Optimizing a nanobody against the CRISPR-associated protein Cas2

The target is Cas2, a CRISPR-associated endoribonuclease from bacteria; the chain used here may be one domain of it. Cas2 is best known for working with Cas1 when new spacers are added to CRISPR arrays. The site considered here lies mostly on helices, with one strand residue, R66, beside them. It is rich in positive charge, from R41, R46, R48 and R66. Between the arginines lie greasy or partly greasy residues (A42, Y44, L45, L50, V53), along with S49 and a single acid, E52.

The binder is a nanobody, a single antibody domain that usually binds through three loops, CDR1 to CDR3. Every structure and every ranking described here is computed; nothing has been measured at the bench. Residues are numbered sequentially along each chain shown, not by an antibody scheme.

Target sequence: MHVVIAFDVSDNRARYRVVRVLKGYARRVQKSVFEAVDLDRASYLRMRSLVEVHIDPSTDSVRYYRLCGSCVERVEHYGVGPGVLDGPEICEVV

Starting nanobody: QVQLVESGGGLVQVGGSLRLSCVVSGSGVRLNFVGWYRQAPGKRREMVADIYSGGSLEYAGSVKGRFTISRDNAKKTSYLQMNNVKPEDTGVYYCRLIYKDDYWGQGTQVTVSS

The starting nanobody is the first template, and the model cannot place it on Cas2 with confidence. Each trial mutates the current template, and a mutant becomes the new template only if it ranks better.

Trial 1 combines two mutations, F33L in CDR1 and R96M in CDR3. The double mutant ranks worse, so the template stays. Neither version has a reliably predicted pose, so no contacts can explain the drop. Leucine does lack the aromatic ring of F33, and methionine lacks the charge of R96, but the pair cannot be separated.

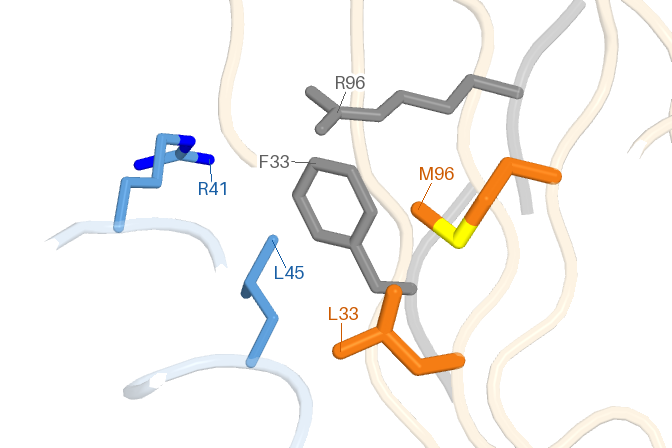
F33L and R96M, with the old side chains in gray, the new ones in orange and the target's R41 and L45 in blue. In every panel, a dashed line is a polar contact in that particular model; the description keeps to bonds found in a majority of the models.

Trial 2 makes a single mutation in CDR2, Y52E. It ranks worse, and the template is kept. An acid might seem a natural partner for so many arginines, yet the prediction goes the other way. With no dependable pose before or after, the cause stays open; the loss of an aromatic ring is one possibility.

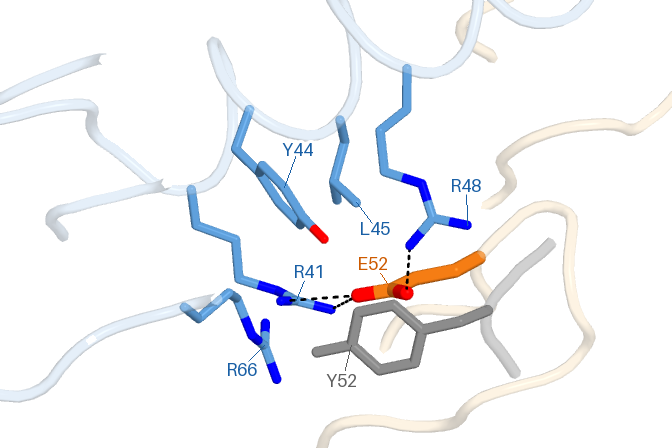
Y52E, drawn with target residues R41, Y44, L45, R48 and R66.

Trial 3 turns to CDR3 with Y99Q. This mutant ranks better and becomes the template. A pose now emerges in which Q99 lightly touches the target's R46 and S49. Glutamine is smaller than tyrosine and still polar, which may suit this spot, though such slight contacts explain little.

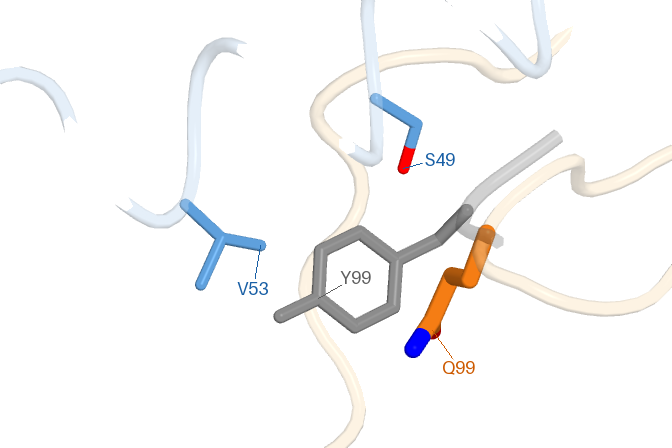
Y99Q, drawn with target residues S49 and V53.

Trial 4 changes two neighbors in CDR2, Y52K and S53W. The result ranks far worse and is dropped. In the template, Y52 hydrogen-bonds to R41 and R66 and lies against L45 and R48, while S53 hydrogen-bonds to R48 and E52. The double mutant has no trustworthy pose. Lysine brings positive charge toward arginines, a likely handicap, but the trial cannot say which mutation does the harm.

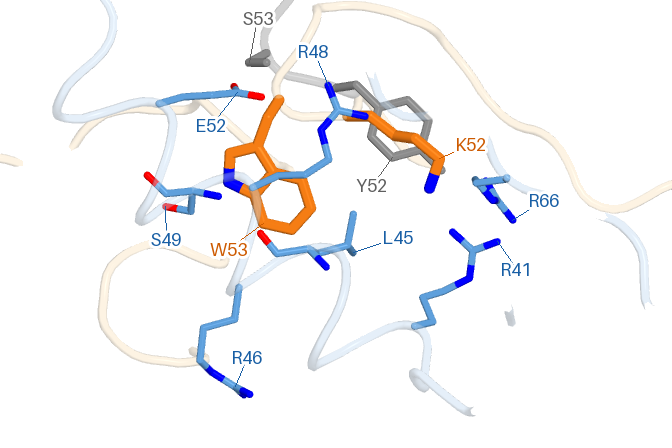
Y52K and S53W laid onto the earlier design's pose, with target residues R41, L45, R46, R48, S49, E52 and R66.

Trial 5 places an acid in CDR2 with G54E. It ranks about the same, so the template does not change. G54 makes no steady contact with Cas2, whereas E54 forms a salt bridge with R48. The new charge pairing is sensible chemistry, but it brings no predicted gain; perhaps the cost of holding the longer side chain in place offsets it.

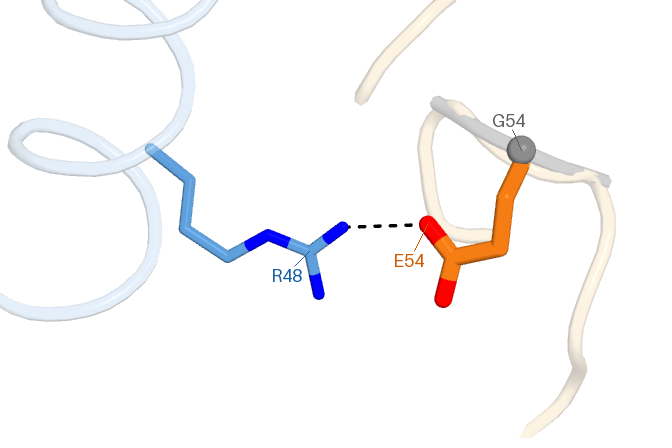
G54E, drawn with target residue R48.

Trial 6 returns to CDR1 with F33E. It ranks far worse and is not carried forward. F33 nestles against R48, S49 and E52 in the template, and with glutamate the confident pose disappears. A likely reason is that glutamate gives up the aromatic surface and puts a negative charge near the target's own acid, E52.

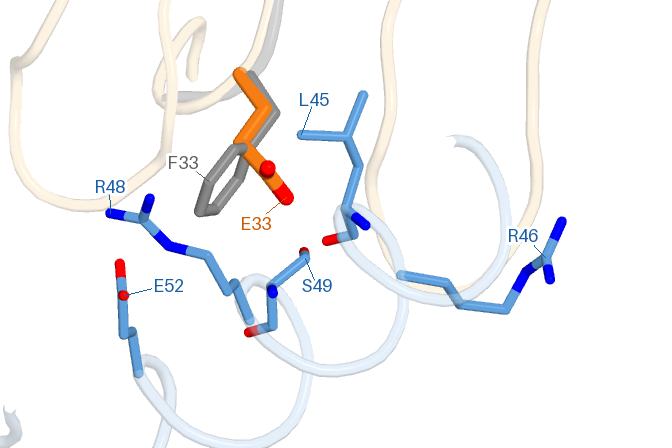
F33E laid onto the earlier design's pose, with target residues L45, R46, R48, S49 and E52.

Trial 7 makes a conservative mutation in CDR3, I98V. It ranks better and becomes the template. Both side chains rest on L45 and R46, so the listed contacts do not account for the gain. Valine is slightly smaller and just as greasy, and may simply fit a little more easily.

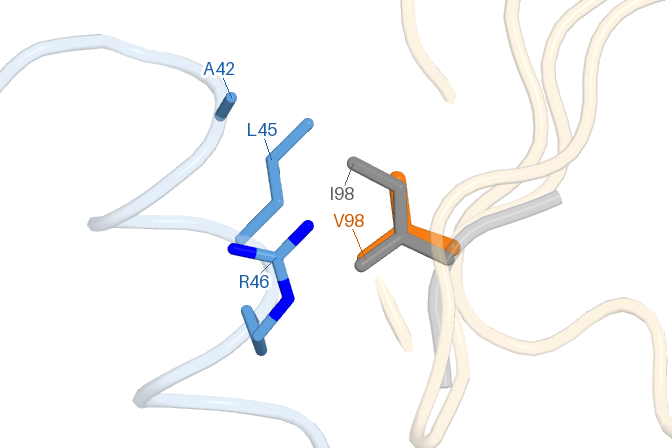
I98V, drawn with target residues A42, L45 and R46.

Trial 8 revisits position 99 with Q99Y, restoring the starting residue while V98 stays. It ranks better and is the new template. The backbone of Q99 hydrogen-bonds to S49; in the mutant, the backbone of neighboring K100 makes that bond instead. Y99 only grazes S49 and V53, and V98 loses its contact with R46. The contacts give no clear reason for the gain, but position 99 evidently accepts either residue, and its preference may depend on the rest of the loop.

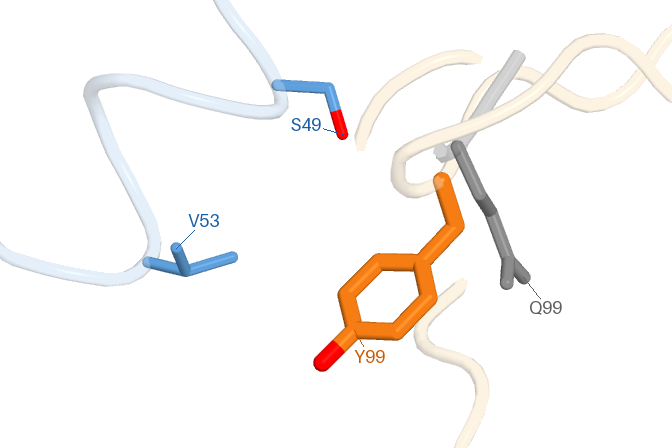
Q99Y, drawn with target residues S49 and V53.

Trial 9 pairs F33V in CDR1 with D102I in CDR3. The pair ranks far worse, and the template stands. It removes F33 from its place against R48, S49 and E52, and D102 from a salt bridge with R46, and the confident pose is lost. Isoleucine cannot pair with an arginine's charge, and valine has no ring, so either mutation could be at fault.

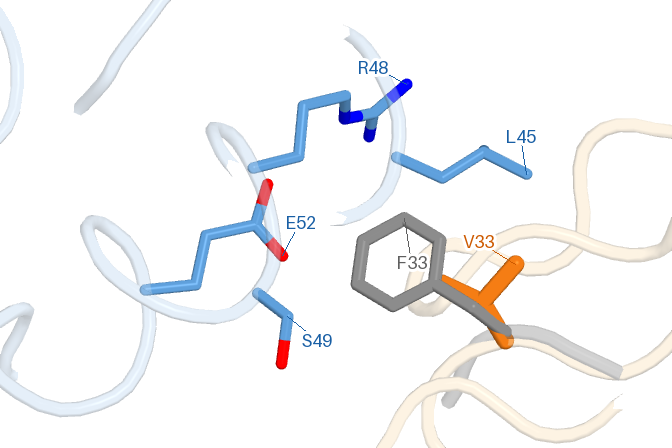
F33V from the double mutant, laid onto the earlier design's pose, with target residues L45, R48, S49 and E52.

Trial 10 tests F33V by itself. It still ranks far worse, and the template is unchanged. Losing the phenylalanine is therefore enough for a large predicted penalty, again with no reliable pose. Valine is probably too small to cover R48, S49 and E52 as the ring does. What D102I adds to the damage remains unknown.

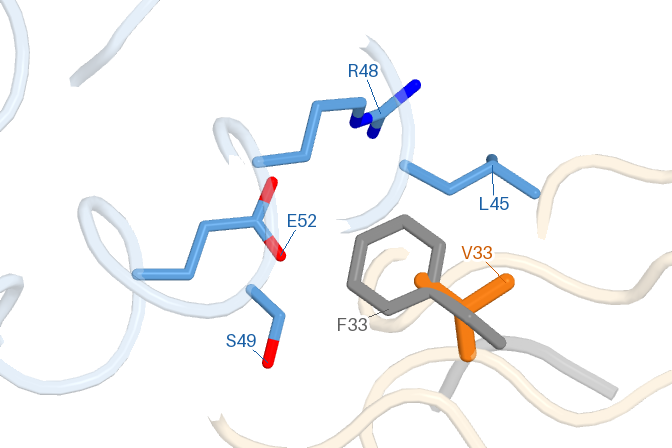
F33V alone, drawn with target residues L45, R48, S49 and E52.

Trial 11 makes the CDR2 mutation S53Q. It ranks far worse and is set aside. S53 hydrogen-bonds to both R48 and E52, and the mutant has no confidently predicted pose. Glutamine can also hydrogen-bond, so polarity alone does not seem to be enough; its greater bulk is the likelier problem.

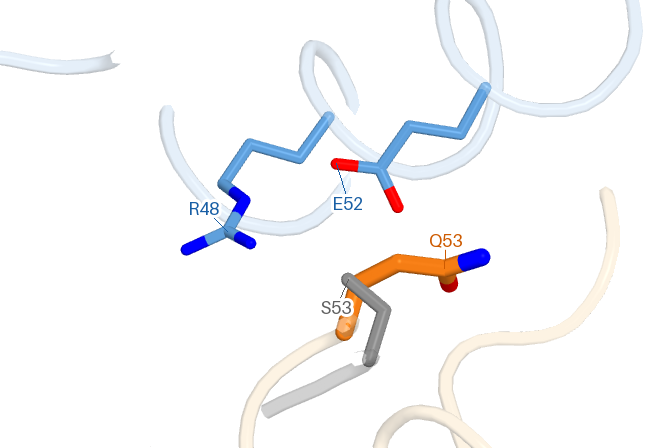
S53Q laid onto the earlier design's pose, with target residues R48 and E52.

Trial 12 joins F33Y in CDR1 to Y52R in CDR2. The combination ranks far worse, leaving the template in place. F33Y keeps the ring and adds a hydroxyl, while Y52R swaps a ring that touches R41, L45, R48 and R66 for a positive charge. Repulsion from the target's arginines is a plausible cause, but the two effects cannot be told apart.

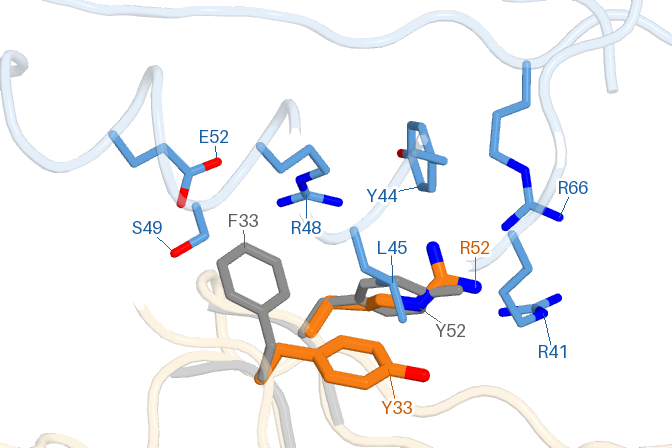
F33Y and Y52R laid onto the earlier design's pose, with target residues R41, Y44, L45, R48, S49, E52 and R66.

Trial 13 replaces an acid near the end of CDR2, E58Y. It ranks far worse and is rejected. E58 forms salt bridges with R41 and R66, while Y58 just brushes R66. The binder's Y37 gains a hydrogen bond to R41, but M47 loses its contact with R41, Y52 loses its hydrogen bond to R66, and the binder's R96 now sits close to R41, like charge near like. Losing the acid that balances two arginines probably matters most.

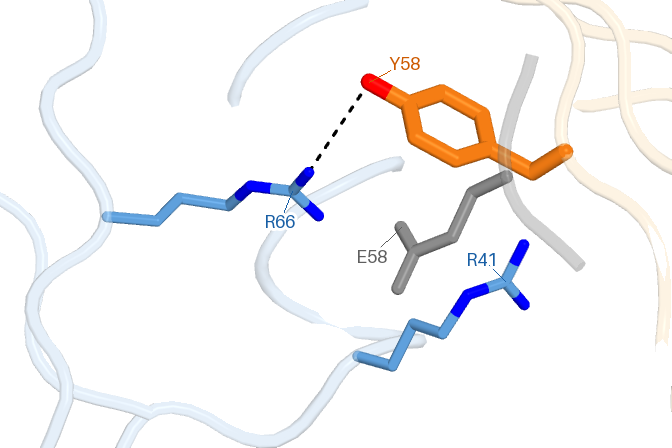
E58Y, drawn with target residues R41 and R66.

Trial 14 combines D50Y in CDR2 with V98T in CDR3. It ranks far worse, so the template remains. D50 gives up a salt bridge with R41 and, as tyrosine, lies on L45 instead; M47 also comes away from R41. T98 still touches L45, as V98 did. The lost charge pairing is a reasonable suspect, though V98T may contribute.

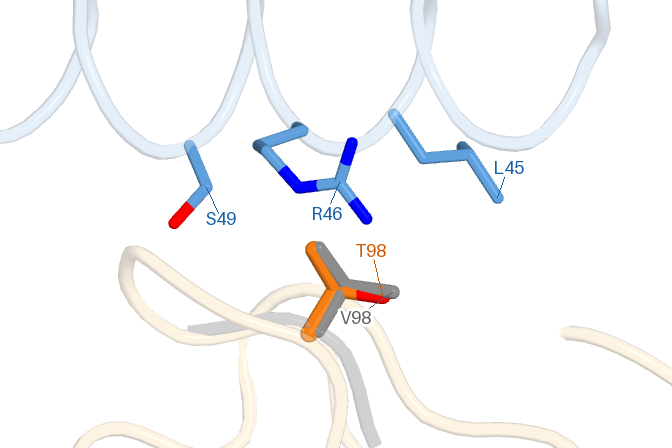
V98T from the double mutant, drawn with target residues L45, R46 and S49.

Trial 15 examines position 50 alone, with D50G. It ranks far worse, and the template holds. Glycine has no side chain to pair with R41, and the loss spreads: F33 leaves R48, S49 and E52. N32 moves in against S49 and hydrogen-bonds to E52, but this does not rescue the ranking. The acid at 50 seems to support the pose as well as its own contact.

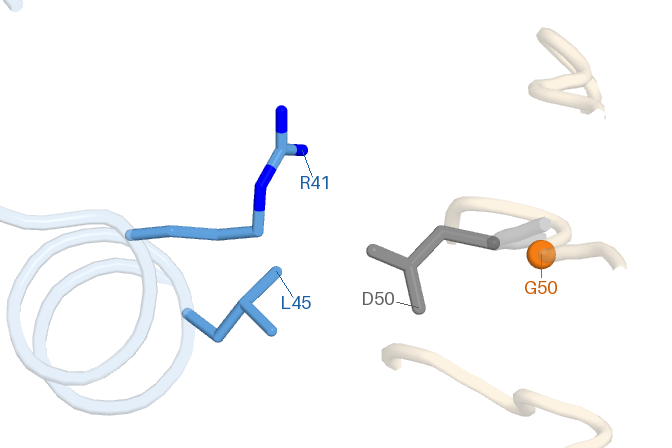
D50G, drawn with target residues R41 and L45.

Trial 16 puts the largest aromatic residue in CDR1, F33W. It ranks far worse and is discarded. The pose that sets F33 against R48, S49 and E52 is no longer predicted with confidence. Since tryptophan is both greasy and aromatic, its extra size is the likeliest trouble.

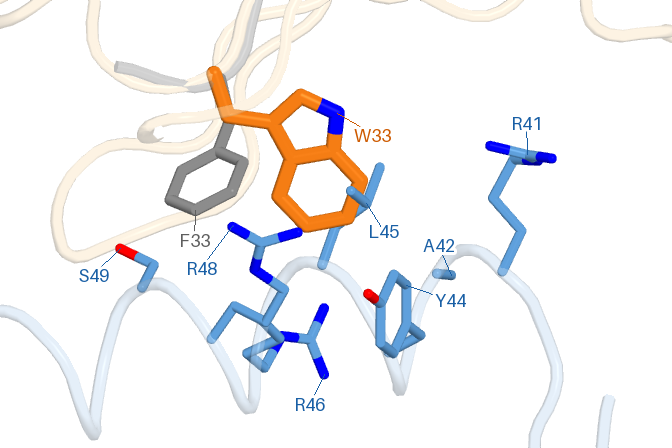
F33W laid onto the earlier design's pose, with target residues R41, A42, Y44, L45, R46, R48 and S49.

Trial 17 reverses a charge in CDR3, K100E. It ranks worse, and the template is retained. The backbone hydrogen bond to S49 survives, as does contact with L50, but contact with V53 goes. Glutamate's shorter side chain may cover less greasy surface than lysine's.

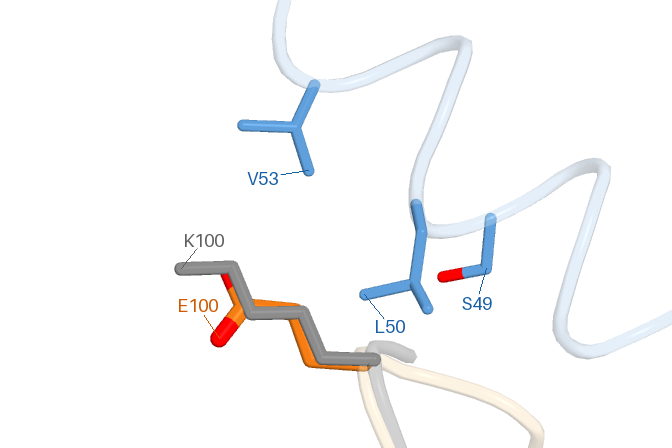
K100E, drawn with target residues S49, L50 and V53.

Trial 18 makes two charge-preserving mutations in CDR3, R96K and D101E. Together they rank better and become the template. R96 rests on A42, while K96 lightly touches A42 and L45. D101 has no steady contact, and E101 just reaches R46. Glutamate's extra length may help it approach that arginine, but the contacts are slight and the credit cannot be divided.

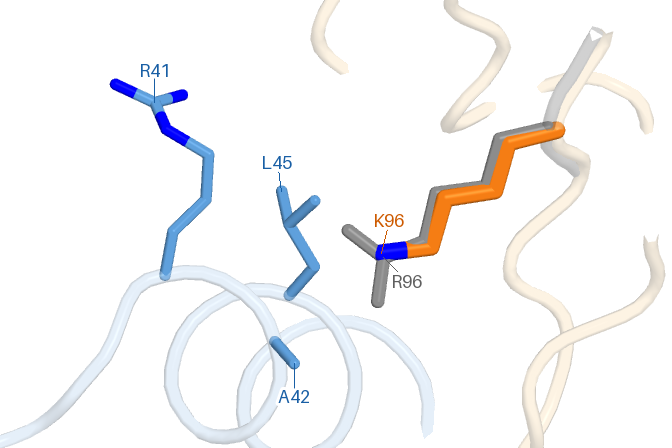
R96K from the double mutant, drawn with target residues R41, A42 and L45.

That mutant is the best design overall. It differs from the starting nanobody by R96K, I98V and D101E, and ranks far better, with a predicted interface of moderate confidence.

Final nanobody: QVQLVESGGGLVQVGGSLRLSCVVSGSGVRLNFVGWYRQAPGKRREMVADIYSGGSLEYAGSVKGRFTISRDNAKKTSYLQMNNVKPEDTGVYYCKLVYKEDYWGQGTQVTVSS

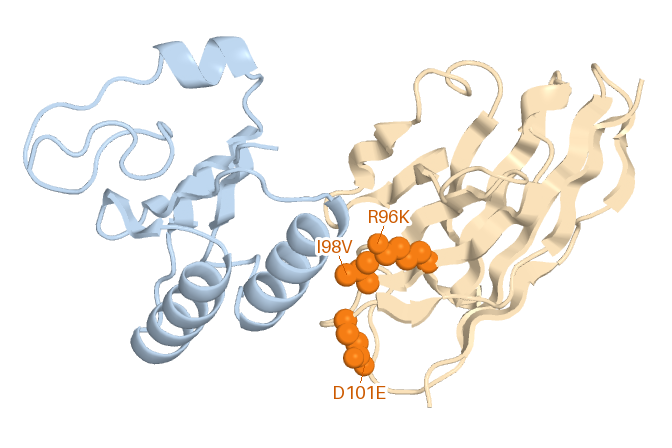
The whole final complex, with the target in pale blue, the binder in pale orange and the side chains that differ from the start as orange spheres.

What does this target want from a binder? Above all, the predictions favor acids facing its arginines. D50 pairs with R41, E58 with R41 and R66, and D102 with R46. Replacing D50 or E58 alone is heavily penalized; D102 was replaced only alongside F33V, so its own weight is uncertain. An added acid is no guarantee, since G54E gains a salt bridge but no rank.

The predictions also favor phenylalanine at 33, set against L45, R48, S49 and E52. Valine, tryptophan and glutamate each fail there alone, while leucine and tyrosine were tried only in pairs. Y52 combines ring contact with hydrogen bonds to R41 and R66; glutamate ranks worse there, and lysine and arginine fail in company with other mutations. At 53, small, polar serine is favored over glutamine.

In CDR3, a compact greasy residue suits 98, where valine ranks above isoleucine, and lysine is preferred to glutamate at 100. Position 99 is more forgiving. The things to avoid are lost acids opposite the arginines, a resized or charged residue at 33, and bulk at 53. Added positive charge at 52 also looks risky, though that was never tested alone.